Scientist: The target is a phosphodiesterase from a mollusc: MGNGSSFEQAKTVFLEINGKEEKIIFSRHTSSRDIHELIAQAANVNKHAIITLRDRNGAHVSVSPTMPQNTSANPYKVHAKDPPAPTGKI

The starting nanobody, numbered sequentially along its chain: DVQLVESGGGLVQPGGSLRLSCAASGRTLSKYANGWFRQAPGKEREFVVAISASGSTVDAVSLEGRFTISRDNAKNTVYLQINSLRPEDTAVYYCASPGNESRSDGFYLGNFAYWGQGTLVTVSS

The predicted pose of the binder on its target:
């Protein structure tokens, strides 16, 4: 079979969203934009939402393919905010 | 109606290999991600390997690269090659596909909406 070994090890990231555990899976080749969209899908918010992840100590976790893998015991807490309201040019 | 049908399970000796198939109807698999999951008795279903619509693949780190996914678009079928089988690989293996098209190379596991009925793999001497 040979040539189909474009295999990439999955990174599983556990999220806590509104008190519920969610999981996303991606690789080092997944763009930060795609990861953001996965989190937005899991949080059921607009893909343009402002998303902040924090670990168990409250430290910020960047949304990127290099973000640390975690465990279900220590999920990243997700906070999602609507994008800033458009400033009306009234 | 979307249907996924797994086949190819059976009894295998440790160290052996097995190829599972997932034939799809009701959708064109190359437009969707597809994944393999497994569930051993008394355990939660776990992720094994997935292929994106664009053809990128990822597998679970704990499986040490022994599981390879591939796709045959002409047959609308996804395969799972399992090598160096161990007794702990004994499980029911499920093929799954998301409800919506996505070209993302990552996967939200909550999106997997269509599931096959599973095929049993038993690894024993």
């Amino acid at each position: 079979m040979g040539n189909g070994s474009s295999f990439e090890q999955a990174k599983t990231v556990f999220l806590e969203i509104n008190g519920k555990e969610e999981k996303i899976i991606f690789s080092r080749h997944t763009s930060s934009r795609d990861i953001h969209e996965l989190i937005a899908q899991a949080a059921n918010v607009n893909k343009h939402a402002i998303i902040t992840l924090r670990d168990r100590n409250g430290a910020h976790v960047s949304v990127s393919p290099t973000m640390p893998q975690n465990t279900s015991a220590n999920p990243y807490k997700v906070h999602a905010k609507d994008p800033p309201a458009p400033t009306g040019k009234i | 109606d979307v249907q996924l049908v797994e086949s190819g399970g059976g009894l295998v000796q440790p160290g052996g290999s097995l190829r599972l198939s997932c034939a799809a109807s009701g959708r064109t698999l190359s437009k969707y991600a597809n994944g393999w999951f497994r569930q051993a008795p008394g355990k939660e279903r776990e992720f094994v390997v997935a292929i994106s619509a664009s053809g990128s693949t990822v597998d679970a780190v704990s499986l040490e690269g022994r599981f390879t996914i591939s796709r045959d678009n002409a047959k609308n079928t996804v395969y799972l090659q399992i090598n160096s089988l161990r007794p702990e690989d004994t499980a029911v293996y499920y093929c799954a596909s998301p409800g919506n098209e996505s070209r993302s190379d990552g996967f939200y596991l909550g999106n997997f909406a269509y599931w096959g009925q599973g095929t049993l793999v038993t690894v024993s001497s």

Colleague: Every structure and every verdict on binding here comes from prediction, not measurement.

Scientist: The first step puts histidine in place of Ser104 and lysine in place of Tyr108, both in the nanobody's CDR3. Ser104 rests against target Asp34, while Tyr108 hydrogen-bonds to target Glu22 and lies against it, Ile24, Gln41 and Ala42. What happens?

Colleague: The pair is disfavored by the calculation, and no reliable binding pose emerges. Either edit could be responsible. The starting sequence remains the working design.

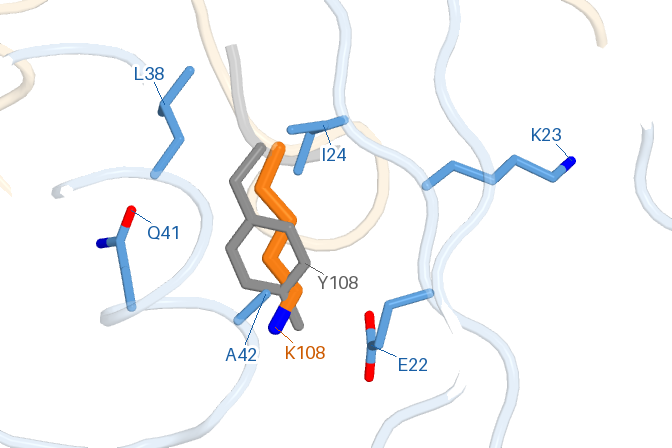
Lysine in place of Tyr108 near target Glu22, Ile24, Gln41 and Ala42, with the old side chain gray, the new one orange and target residues blue. Only one of the repeated predictions is pictured each time, with dashes for its possible hydrogen bonds; the text goes by what most predictions agree on, which may be fewer bonds.

Scientist: What about just aspartate in place of Ser104, against the target's helical Asp34?

Colleague: That is predicted to be damaging, and the pose is uncertain. Repulsion between neighboring carboxylates is a plausible cause.

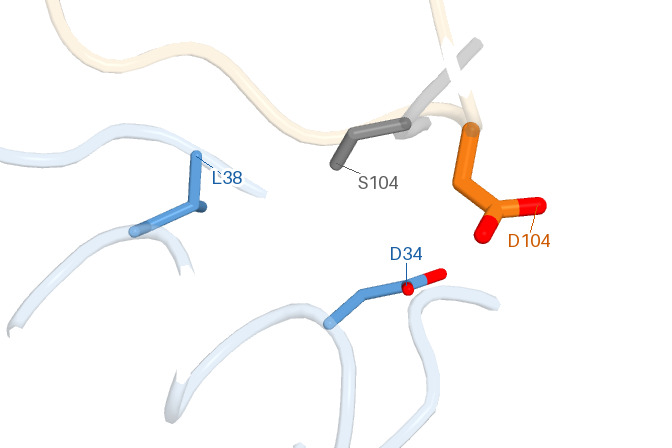
Aspartate in place of Ser104, with target Asp34 and Leu38.

Scientist: Next come serine in place of Asp105 and glycine in place of Leu109, both in CDR3. Asp105 grazes target Thr30 and Asp34. Leu109 pairs its backbone with target Lys23 and leans on that residue and Ile25.

Colleague: The calculation disfavors them and settles on no convincing complex. Glycine may loosen the backbone pairing and give up hydrophobic contact, though the serine could contribute too.

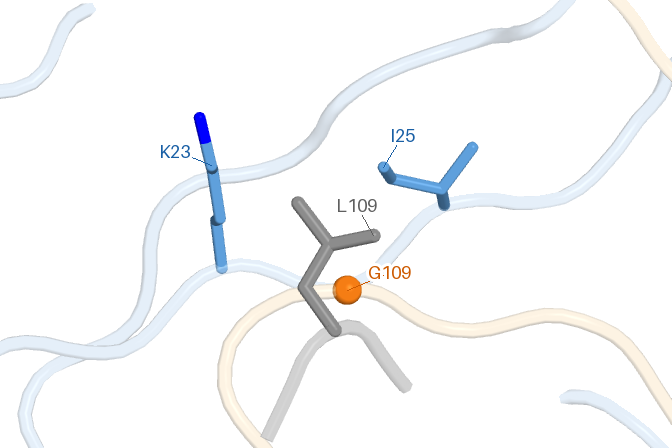
Glycine in place of Leu109, with target Lys23 and Ile25.

Scientist: And histidine in place of Thr57, in CDR2, with tyrosine in place of Gly106, in CDR3? Thr57 brushes target Glu8, and Gly106 skims target Ile25, Phe26, Thr30 and Leu38.

Colleague: Together they are predicted to be damaging. There is no trustworthy pose; a ring might crowd the space around Gly106, but neither edit is isolated.

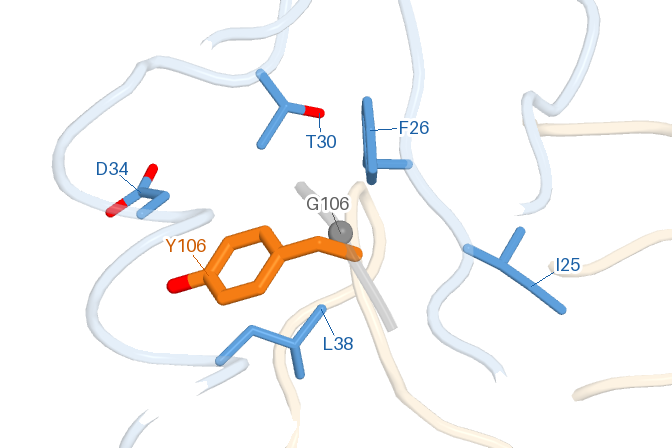
Tyrosine in place of Gly106, with target Ile25, Phe26, Thr30 and Leu38.

Scientist: How does phenylalanine in place of Tyr108 fare? That tyrosine spans the target's strand and helix and hydrogen-bonds to its Glu22.

Colleague: It is disfavored, with no dependable placement. Only the hydroxyl is removed, which suggests that a ring alone is insufficient and hydrogen bonding matters here.

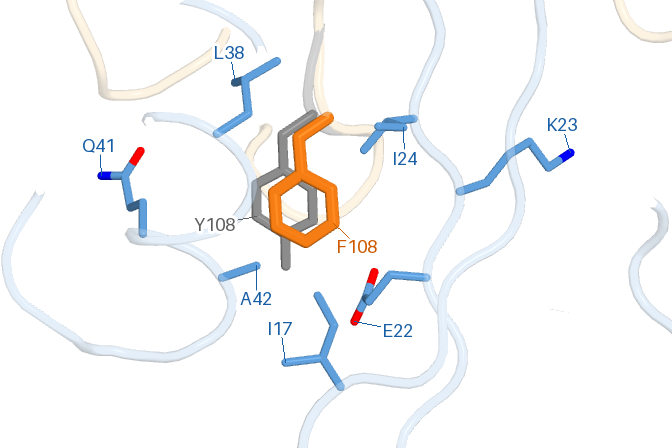
Phenylalanine in place of Tyr108, with target Glu22, Ile24, Gln41 and Ala42.

Scientist: Suppose we take alanine in place of Leu109, which lies over target Lys23 and Ile25.

Colleague: The edit is predicted to be damaging, and the docking is unresolved. Alanine can still make backbone hydrogen bonds, so the likely loss is hydrophobic coverage of the target's strand.

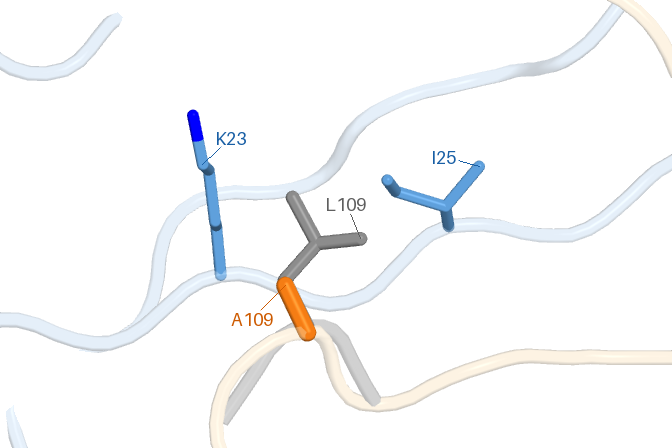
Alanine in place of Leu109, with target Lys23 and Ile25.

Scientist: What of leucine in place of Asp105, which only just reaches target Thr30 and Asp34?

Colleague: The calculation disfavors it and offers no firm pose. Such faint contacts don't explain the result.

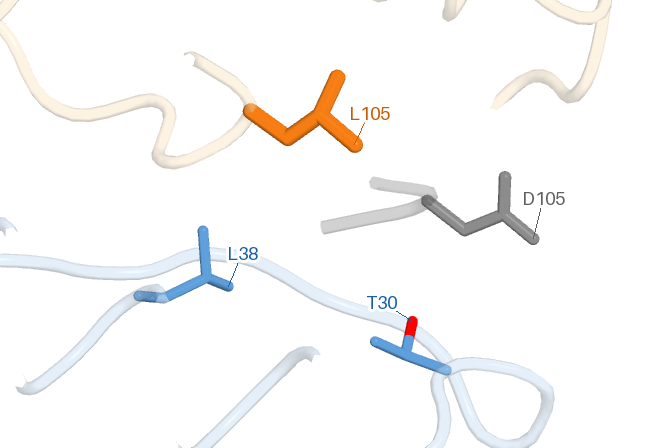
Leucine in place of Asp105, laid onto the earlier design's pose, with target Thr30 and Leu38.

Scientist: Now asparagine in place of Asp59, in CDR2, and serine in place of Leu109. Asp59 sits against target Phe7 and pairs its backbone with target Glu8 and Ala10; Leu109 covers target Lys23 and Ile25.

Colleague: This step is predicted to be damaging, leaving the pose in doubt. A small side chain at 109 may be the trouble, as with alanine, but the asparagine's share is unknown.

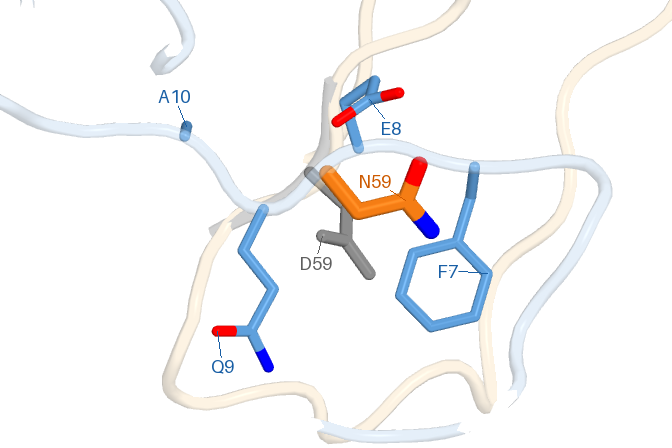
Asparagine in place of Asp59, with target Phe7, Glu8, Gln9 and Ala10.

Scientist: And glycine in place of Tyr108, the residue touching target Glu22, Ile24, Gln41 and Ala42?

Colleague: That is strongly disfavored, and no credible complex forms in the model. Glycine offers neither side-chain packing nor a hydroxyl, and probably makes the loop floppier as well.

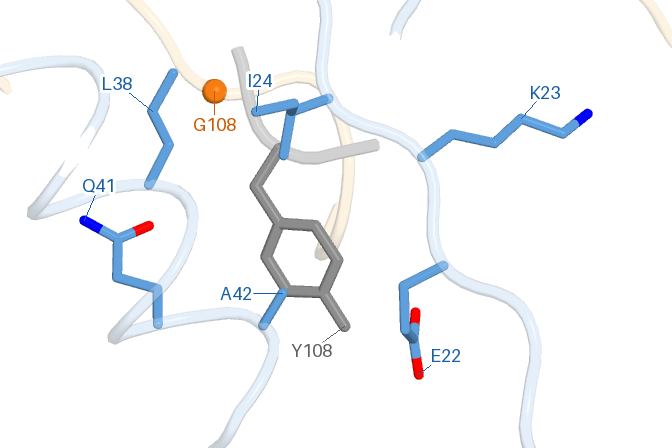
Glycine in place of Tyr108, laid onto the earlier design's pose, with target Glu22, Ile24, Gln41 and Ala42.

Scientist: What about glycine in place of Ser104, next to target Asp34?

Colleague: The calculation disfavors it, without a reliable pose. Since aspartate also falls short, serine may suit this spot by being uncharged while still touching the helix.

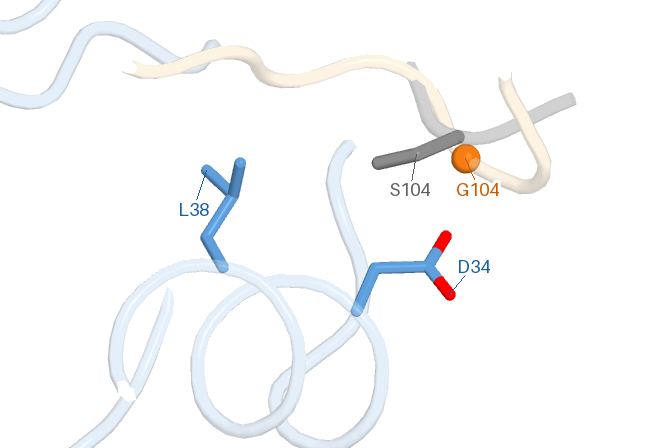
Glycine in place of Ser104, with target Asp34 and Leu38.

Scientist: Then proline in place of Asp105, at the fringe of target Thr30 and Asp34, with isoleucine in place of Leu109, over target Lys23 and Ile25?

Colleague: The combination is predicted to be damaging, and its placement is unclear. Proline restricts the backbone and isoleucine branches close to it, but this step can't separate their effects.

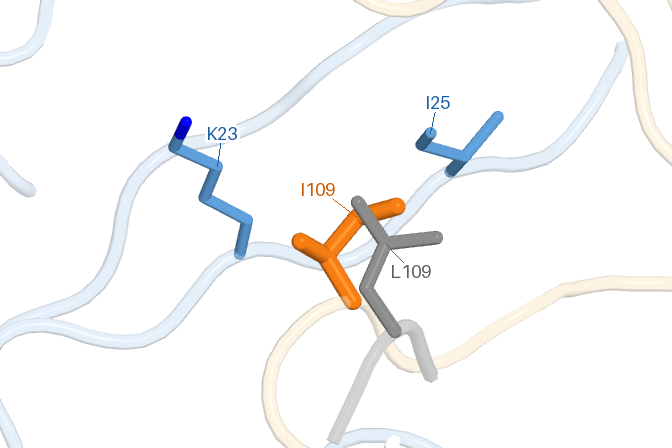
Isoleucine in place of Leu109, with target Lys23 and Ile25.

Scientist: How about threonine in place of Tyr108, which hydrogen-bonds to target Glu22 and reaches across to Gln41 and Ala42?

Colleague: It is predicted to be tolerated, about level with the working design, which keeps tyrosine. Threonine contacts target Glu22 and Ile24 and hydrogen-bonds to the backbone of target Leu38, while the nanobody's Gly110 gains a backbone hydrogen bond to Glu22. A hydroxyl plus some packing seems to count for more than aromaticity.

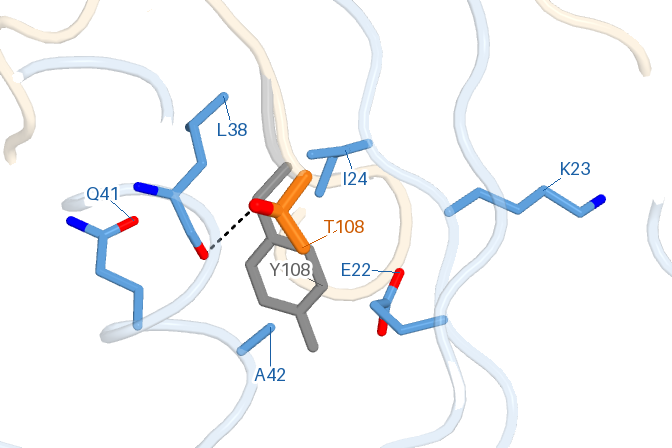
Threonine in place of Tyr108, with target Glu22, Ile24 and Leu38.

Scientist: Next are tyrosine in place of Leu109 and leucine in place of Asn111, also in CDR3. Leu109 lies on target Lys23 and Ile25, and Asn111 brushes target Gln41.

Colleague: They are disfavored by the calculation, which finds no secure pose. The ring may be too bulky, or the polar asparagine may be missed.

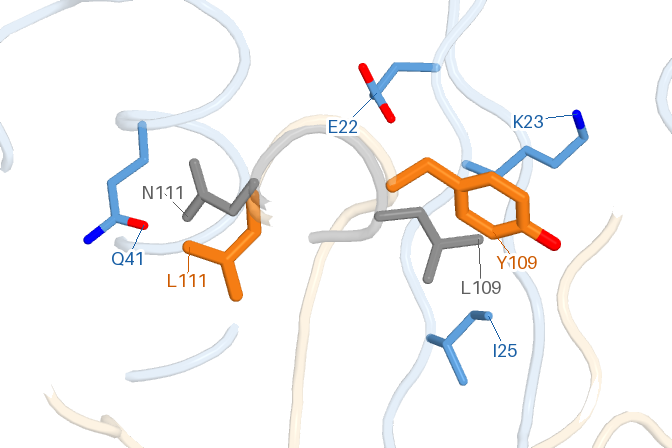
Tyrosine in place of Leu109 and leucine in place of Asn111, with target Lys23, Ile25 and Gln41.

Scientist: And isoleucine in place of Leu109 by itself, at that same contact with target Lys23 and Ile25?

Colleague: This is predicted to be advantageous and enters the working design. The backbone pairing with Lys23 and the contacts with both residues persist, so they don't explain the gain. Isoleucine's preference for extended backbones may help. The result also points to proline as the liability in the earlier pair.

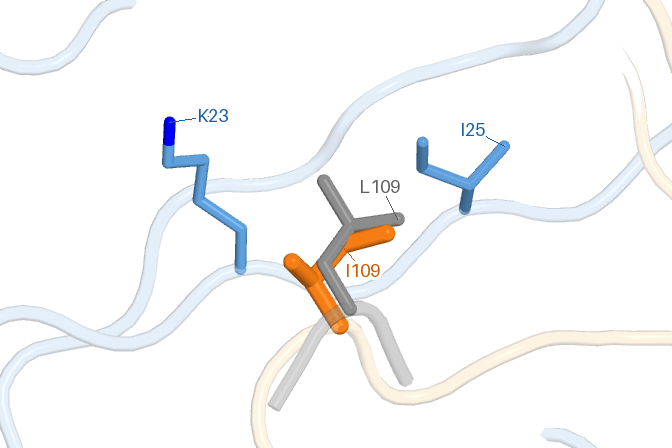
Isoleucine in place of Leu109, with target Lys23 and Ile25.

Scientist: What about arginine in place of Asp59? In the current working design, that aspartate only grazes target Ala10.

Colleague: The calculation favors it, and it is carried forward. Arginine lies against target Phe7 and pairs its backbone with target Glu8 and Ala10, restoring contacts seen in the starting design. Its long side chain may suit the aromatic ring, and shedding a negative charge near Glu8 may help, although no salt bridge is evident.

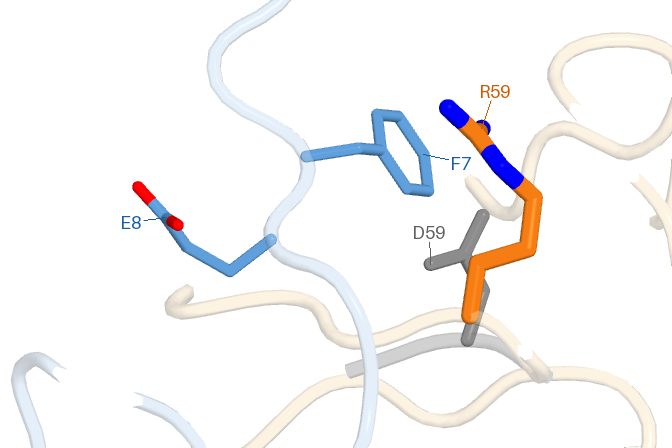
Arginine in place of Asp59, with target Phe7 and Glu8.

Scientist: Now arginine in place of Lys31, in CDR1, and methionine in place of Thr57. Lys31 has no lasting target contact. Thr57 at this point touches target Phe7 and pairs its backbone with target Glu8.

Colleague: The pair is predicted to be advantageous, and both join the working design. Methionine keeps those contacts and adds target Ser5, while Arg31 stays off the interface. Wider coverage of the target's N-terminal loop is a plausible reason, but neither edit can be credited alone.

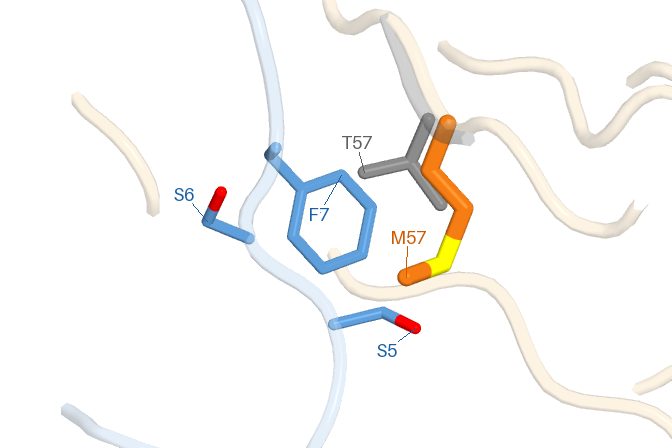
Methionine in place of Thr57, with target Ser5, Ser6 and Phe7.

Scientist: What follows from glycine in place of Ser54, in CDR2, and glycine in place of Arg103, in CDR3? Neither old residue touches the target consistently.

Colleague: They are predicted to be severely damaging, so both are dropped. The glycines make no stable contact either, leaving the loss unexplained by contacts. Extra loop flexibility is one possibility.

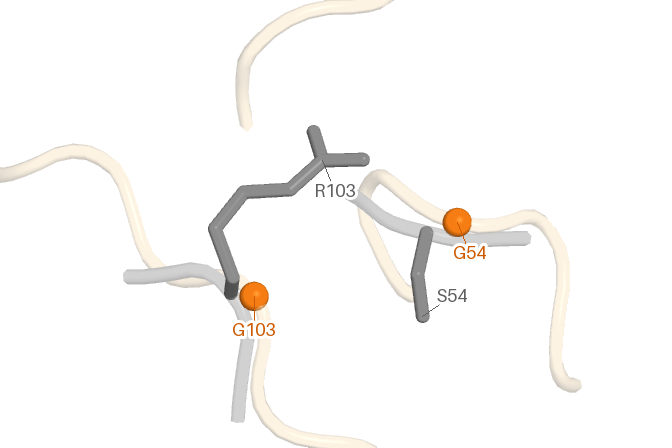
Glycine in place of Arg103 and of Ser54, with no target residue close enough to draw.

Scientist: And methionine in place of the nanobody's Asn34, a CDR1 residue with no regular target contact?

Colleague: It is tolerated in the calculation, with no real change, and isn't kept. Methionine also stays clear of the target. Elsewhere, the nanobody's Asp105 no longer sits close to the like-charged target Asp34, but that brings no net gain.

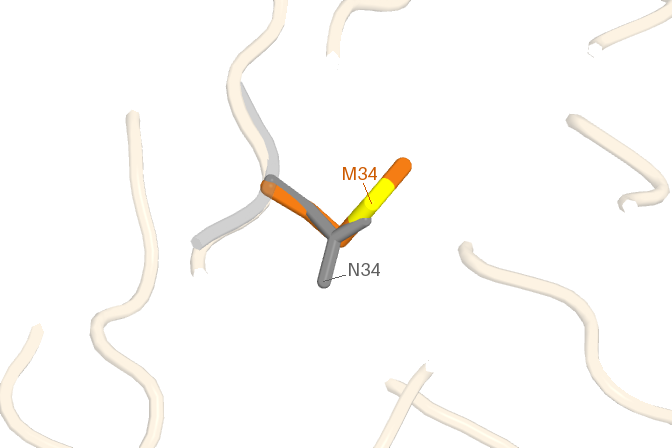
Methionine in place of Asn34, with no target residue close enough to draw.

Scientist: What about tyrosine in place of Glu101 with glycine in place of Arg103? Neither of these CDR3 residues holds a contact with the target.

Colleague: The calculation favors this pair, and the working design takes both. Tyr101 stays off the target and Gly103 just brushes target Asp34, too little to explain the gain. A change in loop shape may be involved. Glycine at 103 appears in both a disfavored and a favored pair, so its effect can't be judged apart from its partner.

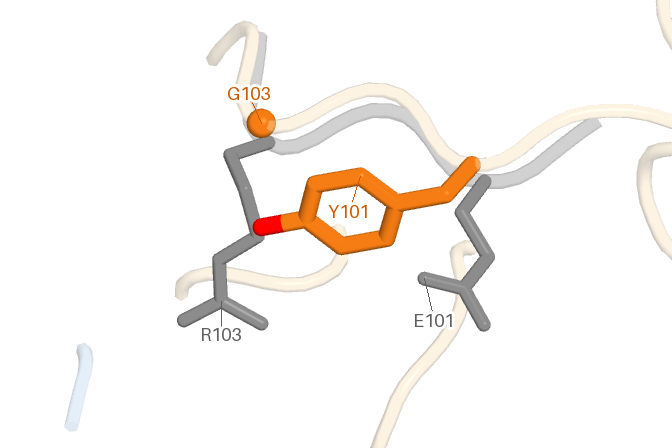
Glycine in place of Arg103 and tyrosine in place of Glu101, with no target residue close enough to draw.

Scientist: Which design is best overall?

Colleague: That last one, which carries Arg31, Met57, Arg59, Tyr101, Gly103 and Ile109. It is strongly favored over the start, and its interface is predicted with confidence: DVQLVESGGGLVQPGGSLRLSCAASGRTLSRYANGWFRQAPGKEREFVVAISASGSMVRAVSLEGRFTISRDNAKNTVYLQINSLRPEDTAVYYCASPGNYSGSDGFYIGNFAYWGQGTLVTVSS

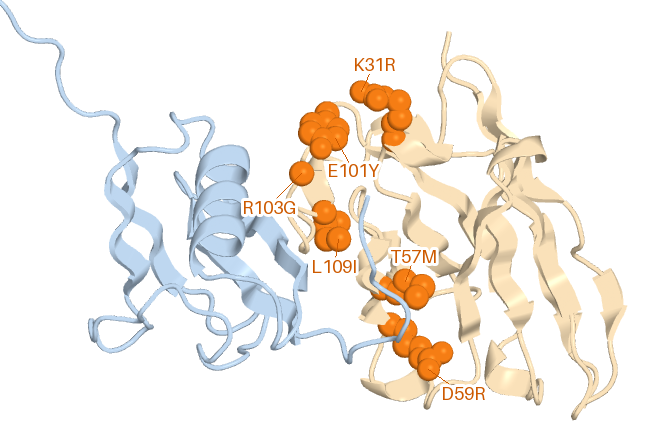
The whole final complex, with the target pale blue, the nanobody pale orange and side chains that differ from the start as orange spheres.

Scientist: So what does this target want from a binder?

Colleague: The predictions favor backbone pairing along two stretches. On the target's strand, the nanobody's Phe107 pairs with Ile25 and its Ile109 with Lys23, while framework Phe47 also leans on Ile25. Position 109 does best with a branched hydrophobic side chain, isoleucine ahead of leucine. Position 108 appears to need a hydroxyl and some packing, from tyrosine or threonine. Against the target's helix, serine is preferred at 104.

Along the target's N-terminal loop, the nanobody's Met57 and Arg59 pair with the backbone of Glu8, and Arg59 with Ala10 too. Their long side chains join framework Val49, Thr68 and Ile69 around target Phe7, while the nanobody's Val58 and Val61 contact the stretch from Glu8 to Ala10.

The predictions argue against alanine at 109, glycine or phenylalanine at 108, and aspartate or glycine at 104. They also counsel care with Asp105: it sits near the like-charged target Asp34, but makes a backbone hydrogen bond to it in the final model, and every step that replaces it is disfavored.